Researcher: A methionine set among prolines marks this site on the target, the Cytochrome c-type biogenesis protein H Ig-like domain-containing protein from Nitrospirota.

The target sequence is: MADKFLRRCGLLAFGVVLAVAASAQAEPAASVKPIGQSLAISGKVSIAPSLAGKGSATDTLFVFARETSGPPMPVAIMRATKKDLPFTFRLDDSNSMMPSRTLSSVAMVVIVARLSKSGQAMPQSGDLEGMSQPVKPGTDGVTIVIDRERP

The starting 71-residue minibinder is: YLEKFLSLPPERKKEAIRKYAEYKPIIEQAFREFVEQERKKNPNISDEELRKRFNEKFELMLAEFMDDILN

Here is the predicted structure of the unmutated complex.
Amino acid sequence: MADKFLRRCGLLAFGVVLAVAASAQAEPAASVKPIGQSLAISGKVSIAPSLAGKGSATDTLFVFARETSGPPMPVAIMRATKKDLPFTFRLDDSNSMMPSRTLSSVAMVVIVARLSKSGQAMPQSGDLEGMSQPVKPGTDGVTIVIDRERP
Amino acid sequence: YLEKFLSLPPERKKEAIRKYAEYKPIIEQAFREFVEQERKKNPNISDEELRKRFNEKFELMLAEFMDDILN
Repeated sequence: MADKFLRRCGLLAFGVVLAVAASAQAEPAASVKPIGQSLAISGKVSIAPSLAGKGSATDTLFVFARETSGPPMPVAIMRATKKDLPFTFRLDDSNSMMPSRTLSSVAMVVIVARLSKSGQAMPQSGDLEGMSQPVKPGTDGVTIVIDRERP
Repeated sequence: YLEKFLSLPPERKKEAIRKYAEYKPIIEQAFREFVEQERKKNPNISDEELRKRFNEKFELMLAEFMDDILN
């Protein structure tokens, strides 16, 4: 049974994961807390005219912040639909997938916008996407243009 | 994912295994935290249902990791 194998491997690795989590939490929180500053990222998603006719108005729009170094971890995620474009977004710690790894706890992310035909987060051929330049938590006015089709 | 991994050249298979080993601790931390939170809400939830819900909630993380590993 593949599930038993995976659970056994996971149990053996728990001790190592605990040590890594402790060191990560101590460092970012100390370095990024100016008094009164919001640690959200906000901006606008649009779609390139050459792609605007592709897909359906009901296609799911994923907007997420992905870490720029190490594993490409999505630390904050929200959903909308194609008909909401141009979409004004705000990502903050309330959009985090994990309590121990929030948007405000990381140094740099890129904002990814992906239109999914399936409605699932798994990227597929034909999905449309775009990315921001690297930004820090607390950045406003981020512009993303969905300008490419996944092969 | 298995089919694409098996079709990789041997050098790429080694790199994919190395990346998976690097990313695995994050997946395991996410699962551990998810289980703790779910059992607070649903004390009688089965292991099978926990795995199903984890895969649904963390689909994006898994997809981004696997896309990087395999491409």

Modeller: That methionine is target M73, and the binder's second and third helices meet its loop. All structures and binding outcomes here are computed predictions, not measurements. Each trial mutates the best design so far, the parent sequence.

Researcher: What verdict would you give Q29K+F65W?

Modeller: Unfavourable; predicted binding goes down. In binder helix 2, Q29 rests against target M98 and hydrogen-bonds to target S100, whereas lysine only grazes S100. In helix 3, tryptophan keeps F65's contacts with target P71, P72 and M73 and adds a hydrogen bond to the P72 backbone. Either mutation could be responsible.

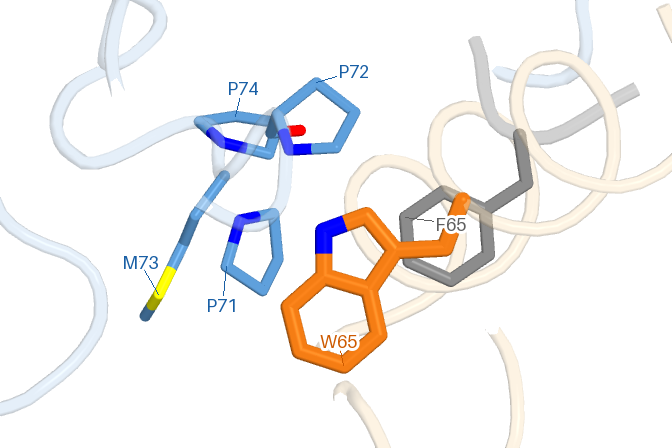
F65W beside target P71, P72, M73 and P74, with the old side chain gray, the new one orange and target residues blue. In every panel, a dashed line is a polar contact in that particular model; a bond that most other predictions lack is treated as absent in the text.

Researcher: Would Q29Y+F58V hurt the binder's grip?

Modeller: Yes, it is predicted to weaken binding. Binder position 29 trades target M98 and S100 for P28. In helix 3, binder F58 lies against target M97 and M98, but the smaller valine hardly reaches M97. Both mutations withdraw from the same loop, which may explain the loss.

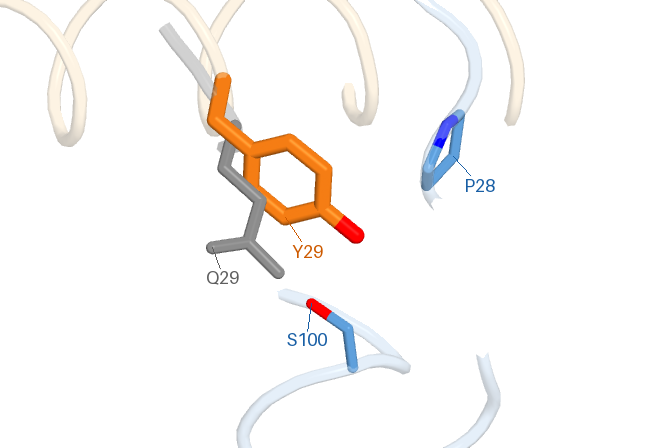
Q29Y with target P28 and S100, the old binder laid onto the new pose.

Researcher: Is it correct that L60E+F65V outperforms the parent sequence?

Modeller: Incorrect; it underperforms in the prediction. Binder L60, in helix 3, nestles among target F64, P74, I77 and A121. Glutamate gains a salt bridge to target R79 but gives up F64 and P74, while valine at binder position 65 retains only target M73. The new charge pair apparently cannot repay the lost hydrophobic packing.

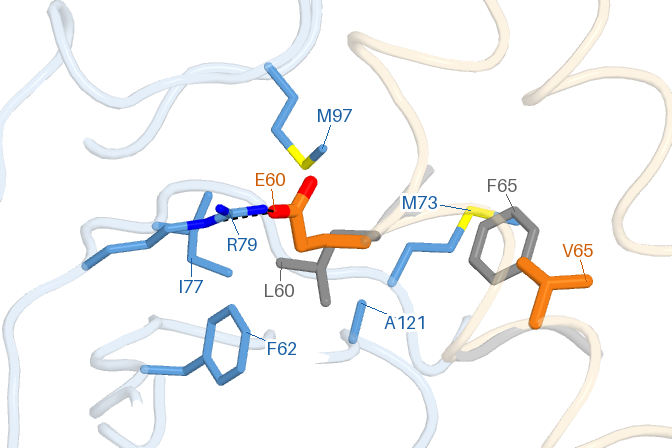
L60E+F65V with target M73, I77, R79 and A121, the old binder overlaid on the new pose.

Researcher: Is R32N likely to hurt the interaction?

Modeller: No, predicted binding stays about the same. Binder R32, in helix 2, only brushes target L18, and asparagine finds no lasting partner, so there seems little to lose. The mutation is not kept.

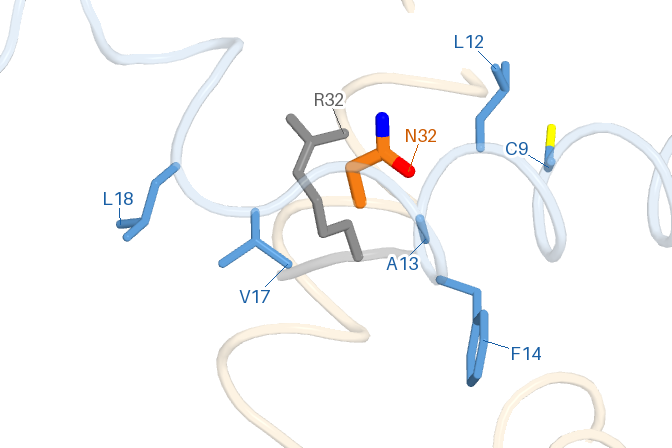
R32N near target F14, V17 and L18.

Researcher: Is binding lower or higher after Q37Y?

Modeller: Neither; it is modelled as essentially the same. Binder Q37, in helix 2, skims target P99, and the tyrosine ring settles on nothing. The starting design remains the parent sequence.

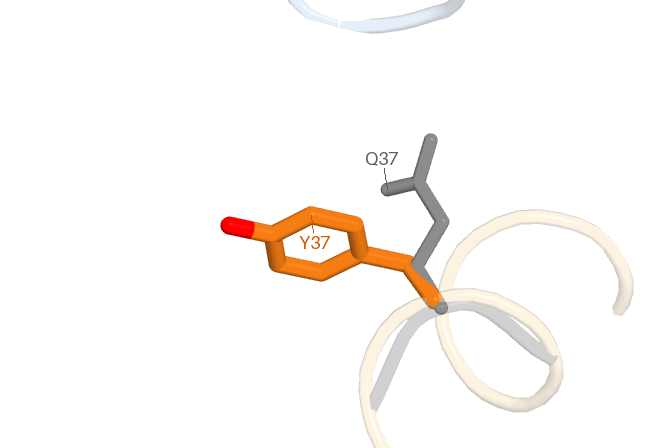
Q37Y, the old binder laid onto the new pose, with no target residue close enough to draw.

Researcher: What is your verdict on F65W alone?

Modeller: Unfavourable; computed binding goes down. Binder F65 covers target P71, P72 and M73, but here tryptophan makes only glancing contact with M73, and the pose shifts. Proline rings pack well against aromatic faces, yet the larger ring may be harder to seat, although it does reach them in Q29K+F65W.

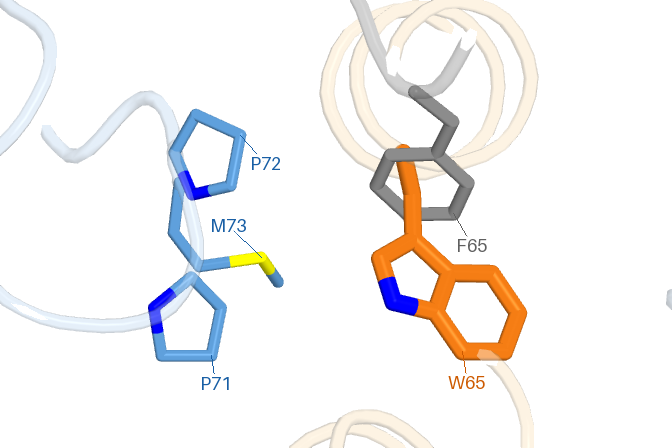
F65W with target P71, P72 and M73.

Researcher: Would E59D hurt the grip on the target?

Modeller: No, it is predicted to improve it. Binder E59, in helix 3, touches target A121. Aspartate keeps that contact and adds a salt bridge to target R79, so the shorter side chain probably places the same charge better. The shifted pose also adds contacts near the target's N-terminus. E59D enters the parent sequence.

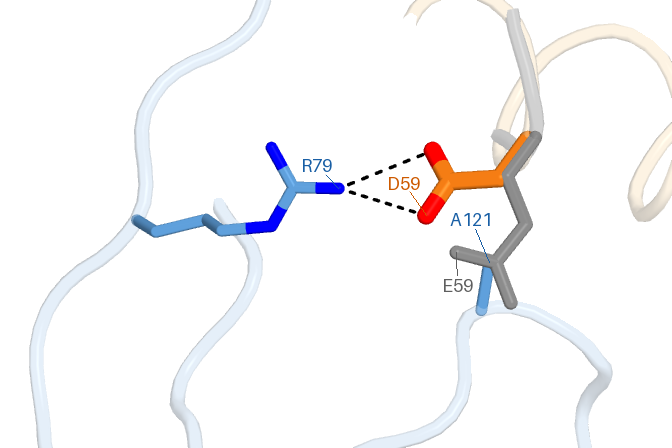
E59D with target R79 and A121, the old binder superimposed on the new pose.

Researcher: Does Q29K+F65L outperform this parent sequence?

Modeller: No, it is predicted to underperform. Lysine loses binder Q29's hold on target M98 and S100. Leucine at binder position 65 reaches target P72 and M73 but misses P71, perhaps because it lacks a broad, flat face. The two effects cannot be separated here.

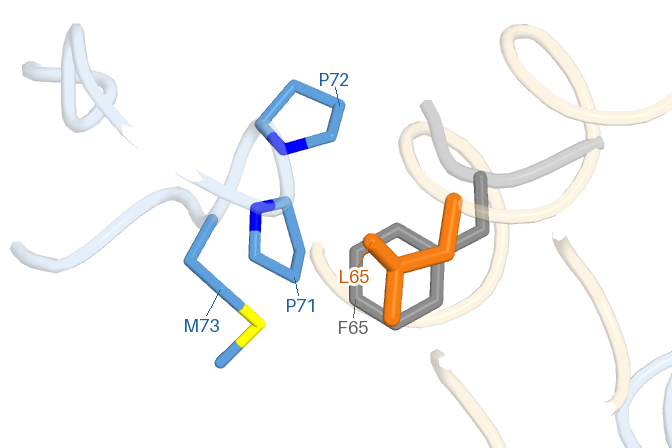
F65L beside target P71, P72 and M73.

Researcher: Is R32K+M66Q likely to hurt the interaction?

Modeller: No, it is expected to help. Binder position 32 has no stable target contact before or after. In helix 3, binder M66 has none either, but glutamine lies against target M122. That contact may contribute, though the pose also moves, shedding contacts near the target's N-terminus, and neither mutation is tried alone. Both carry forward.

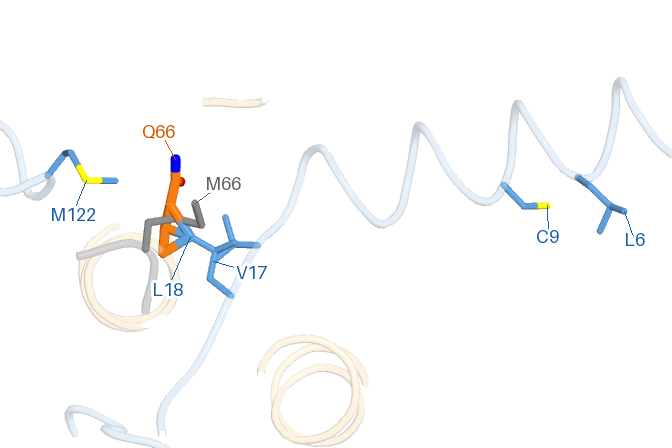
M66Q with target M122, L6, C9, V17 and L18.

Researcher: Does I17M leave binding lower or higher?

Modeller: Neither; predicted binding is essentially unchanged. This helix 2 position stays clear of the target with either hydrophobic side chain, and the parent sequence stands.

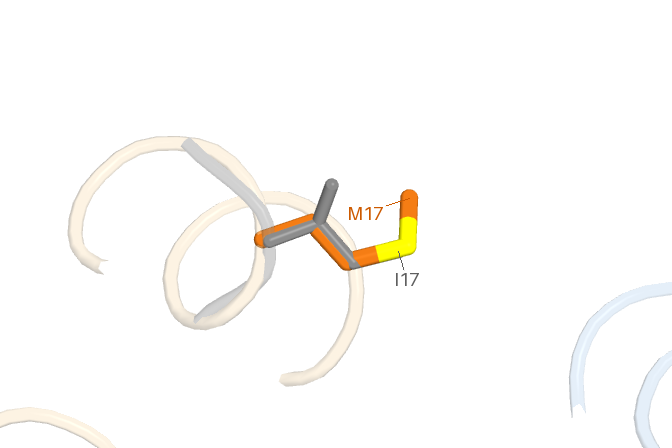
I17M, the old binder overlaid on the new pose, with no target residue within drawing range.

Researcher: How would you judge L2P+A63K?

Modeller: Very unfavourable; predicted binding falls sharply. Binder A63, in helix 3, fits against target A121 and M122, while lysine keeps only M122. Binder D59 loses target R79 and A121, and binder Q66 loses target M122. A long, positive side chain may crowd this patch. Binder position 2 is off the interface either way, but proline could disturb helix 1, so the blame is uncertain.

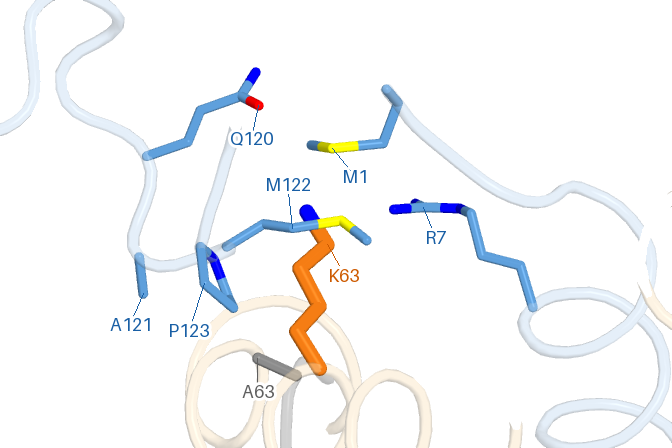
A63K with target Q120, A121, M122 and P123.

Researcher: Would I27R hurt the binder's hold?

Modeller: Yes, modelled binding weakens, although neither side chain at this helix 2 position steadily touches the target. Binder Y23 moves from target P71 and P72 to M73, and binder M61 loses target P74. Replacing a hydrophobic residue with a charged one may upset the packing that supports them.

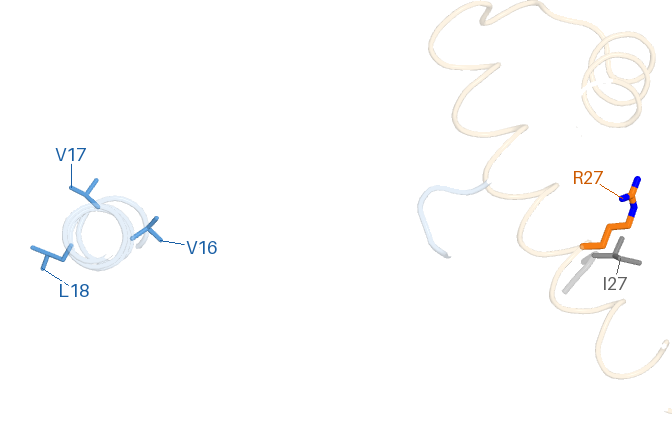
I27R near target V16, V17 and L18.

Researcher: Is it correct to say that F5Y beats the parent sequence?

Modeller: Incorrect; predicted performance is on par. The binder's F5, in helix 1, has no settled contact, whereas tyrosine meets the target's own F5. The added contact brings no clear benefit, and the mutation is dropped.

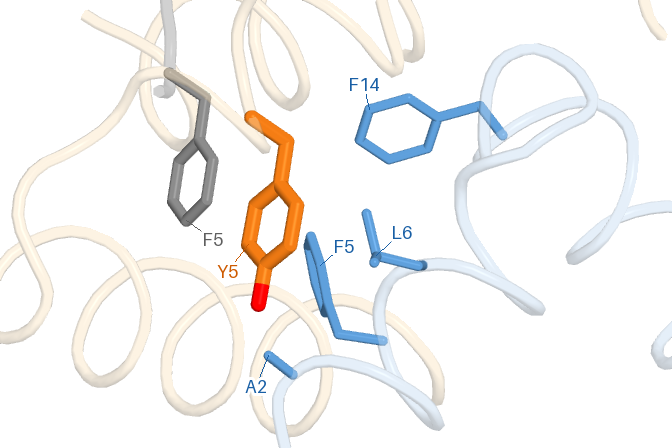
Binder F5Y with target A2, F5, L6 and F14.

Researcher: Is Y23F+F65W likely to harm the interaction?

Modeller: Yes, and the predicted loss is large. In helix 2, phenylalanine keeps binder Y23's contacts with target P71 and P72 and adds M73. Tryptophan leaves that loop altogether for target V16. Since F65W also hurts alone, it is the likelier cause, though removing the tyrosine hydroxyl may contribute.

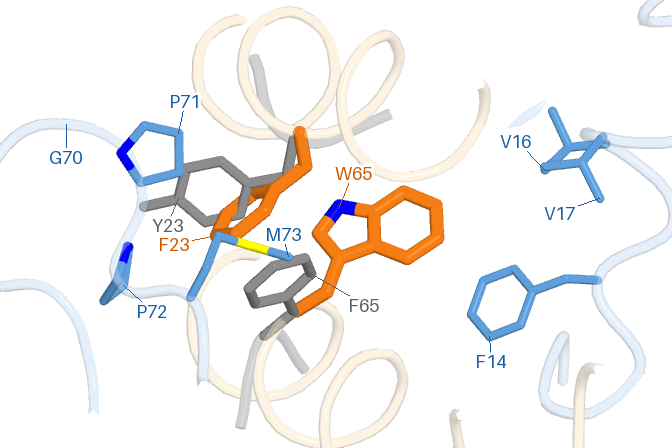
Y23F+F65W with target V16, P71, P72 and M73.

Researcher: Is binding lower or higher after Y1M?

Modeller: Higher, as predicted for this variant. Binder Y1, in the N-terminal loop, leans on target M122, whereas methionine makes no persistent contact, and the pose shifts. The contacts do not explain the gain. Y1M joins the parent sequence.

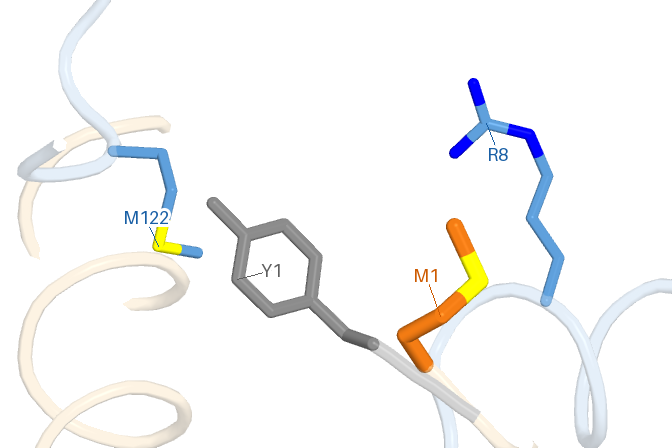
Y1M with target R8 and M122.

Researcher: What verdict does E64K+Q66V get?

Modeller: Strongly unfavourable; computed binding drops steeply. Binder E64, in helix 3, forms salt bridges with target R66 and R114 and touches target F64 and P74. Lysine touches only target P72 and P74, and binder D67 also loses its bridge to target R150. Valine at binder position 66 still meets target M122. Reversing the charge beside these arginines is the probable cause, though it is not tested alone.

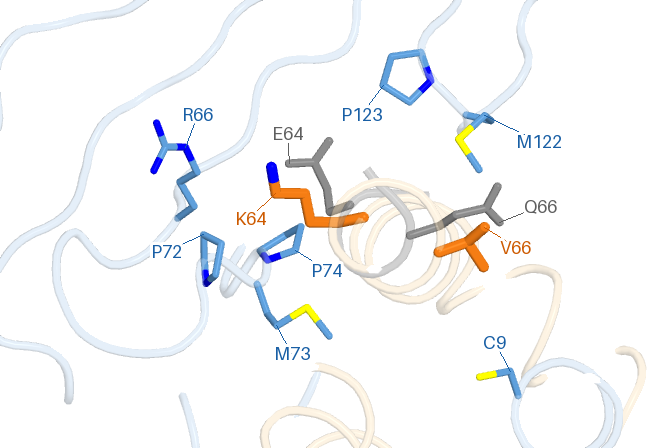
E64K+Q66V with target R66, P72, P74, M122 and P123.

Researcher: Would P25K hurt the grip?

Modeller: No, binding is expected to hold steady. Neither proline nor lysine engages the target from this helix 2 position. Binder Y20 and I69 pick up target F14 as the pose shifts, without evident benefit, so P25K is not kept.

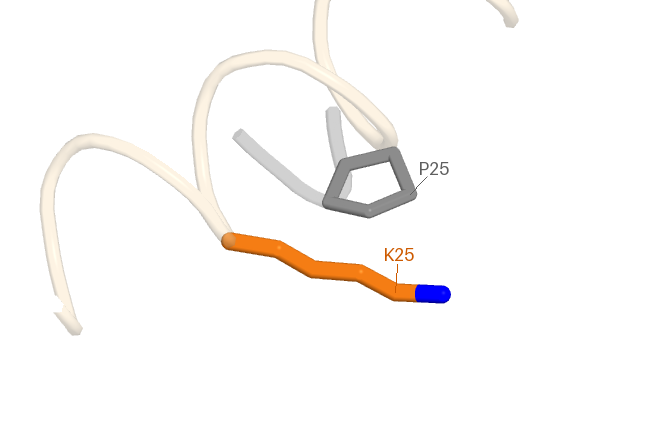
P25K, with no target residue near enough to show.

Researcher: Which design is best overall?

Modeller: The one carrying Y1M+R32K+E59D+M66Q. It is predicted to bind far better than the starting design, with a confidently modelled interface.

Its sequence is: MLEKFLSLPPERKKEAIRKYAEYKPIIEQAFKEFVEQERKKNPNISDEELRKRFNEKFDLMLAEFQDDILN

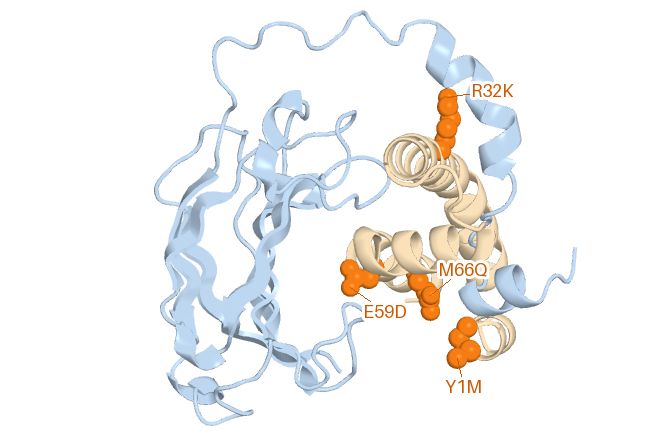
The whole final complex, with the target pale blue, the binder pale orange and side chains that differ from the start as orange spheres.

Researcher: What does this target want from a binder?

Modeller: The predictions favour a hydrophobic centre bordered by acidic residues, mostly on helix 3. Binder F65 and Y23 cover the target's P71 and P72, binder M61 meets target M73 and P74, and binder L60 fills the patch around target F64 and I77. Binder F58 lies on target M97 and M98. Around them, binder D59 pairs with target R79, binder E64 with target R66 and R114, and binder D67 with target R150. Aspartate suits position 59 better than glutamate, while the binder's small A63 and polar Q66 sit against target M122.

The predictions favour keeping phenylalanine at binder position 65: tryptophan loses alone, and leucine and valine lose in pairs. They also disfavour arginine at position 27, even without direct contact. With less certainty, because the mutations come paired, they argue against lysine at 63 or 64, glutamate at 60, valine at 58, proline at 2, and lysine or tyrosine at 29.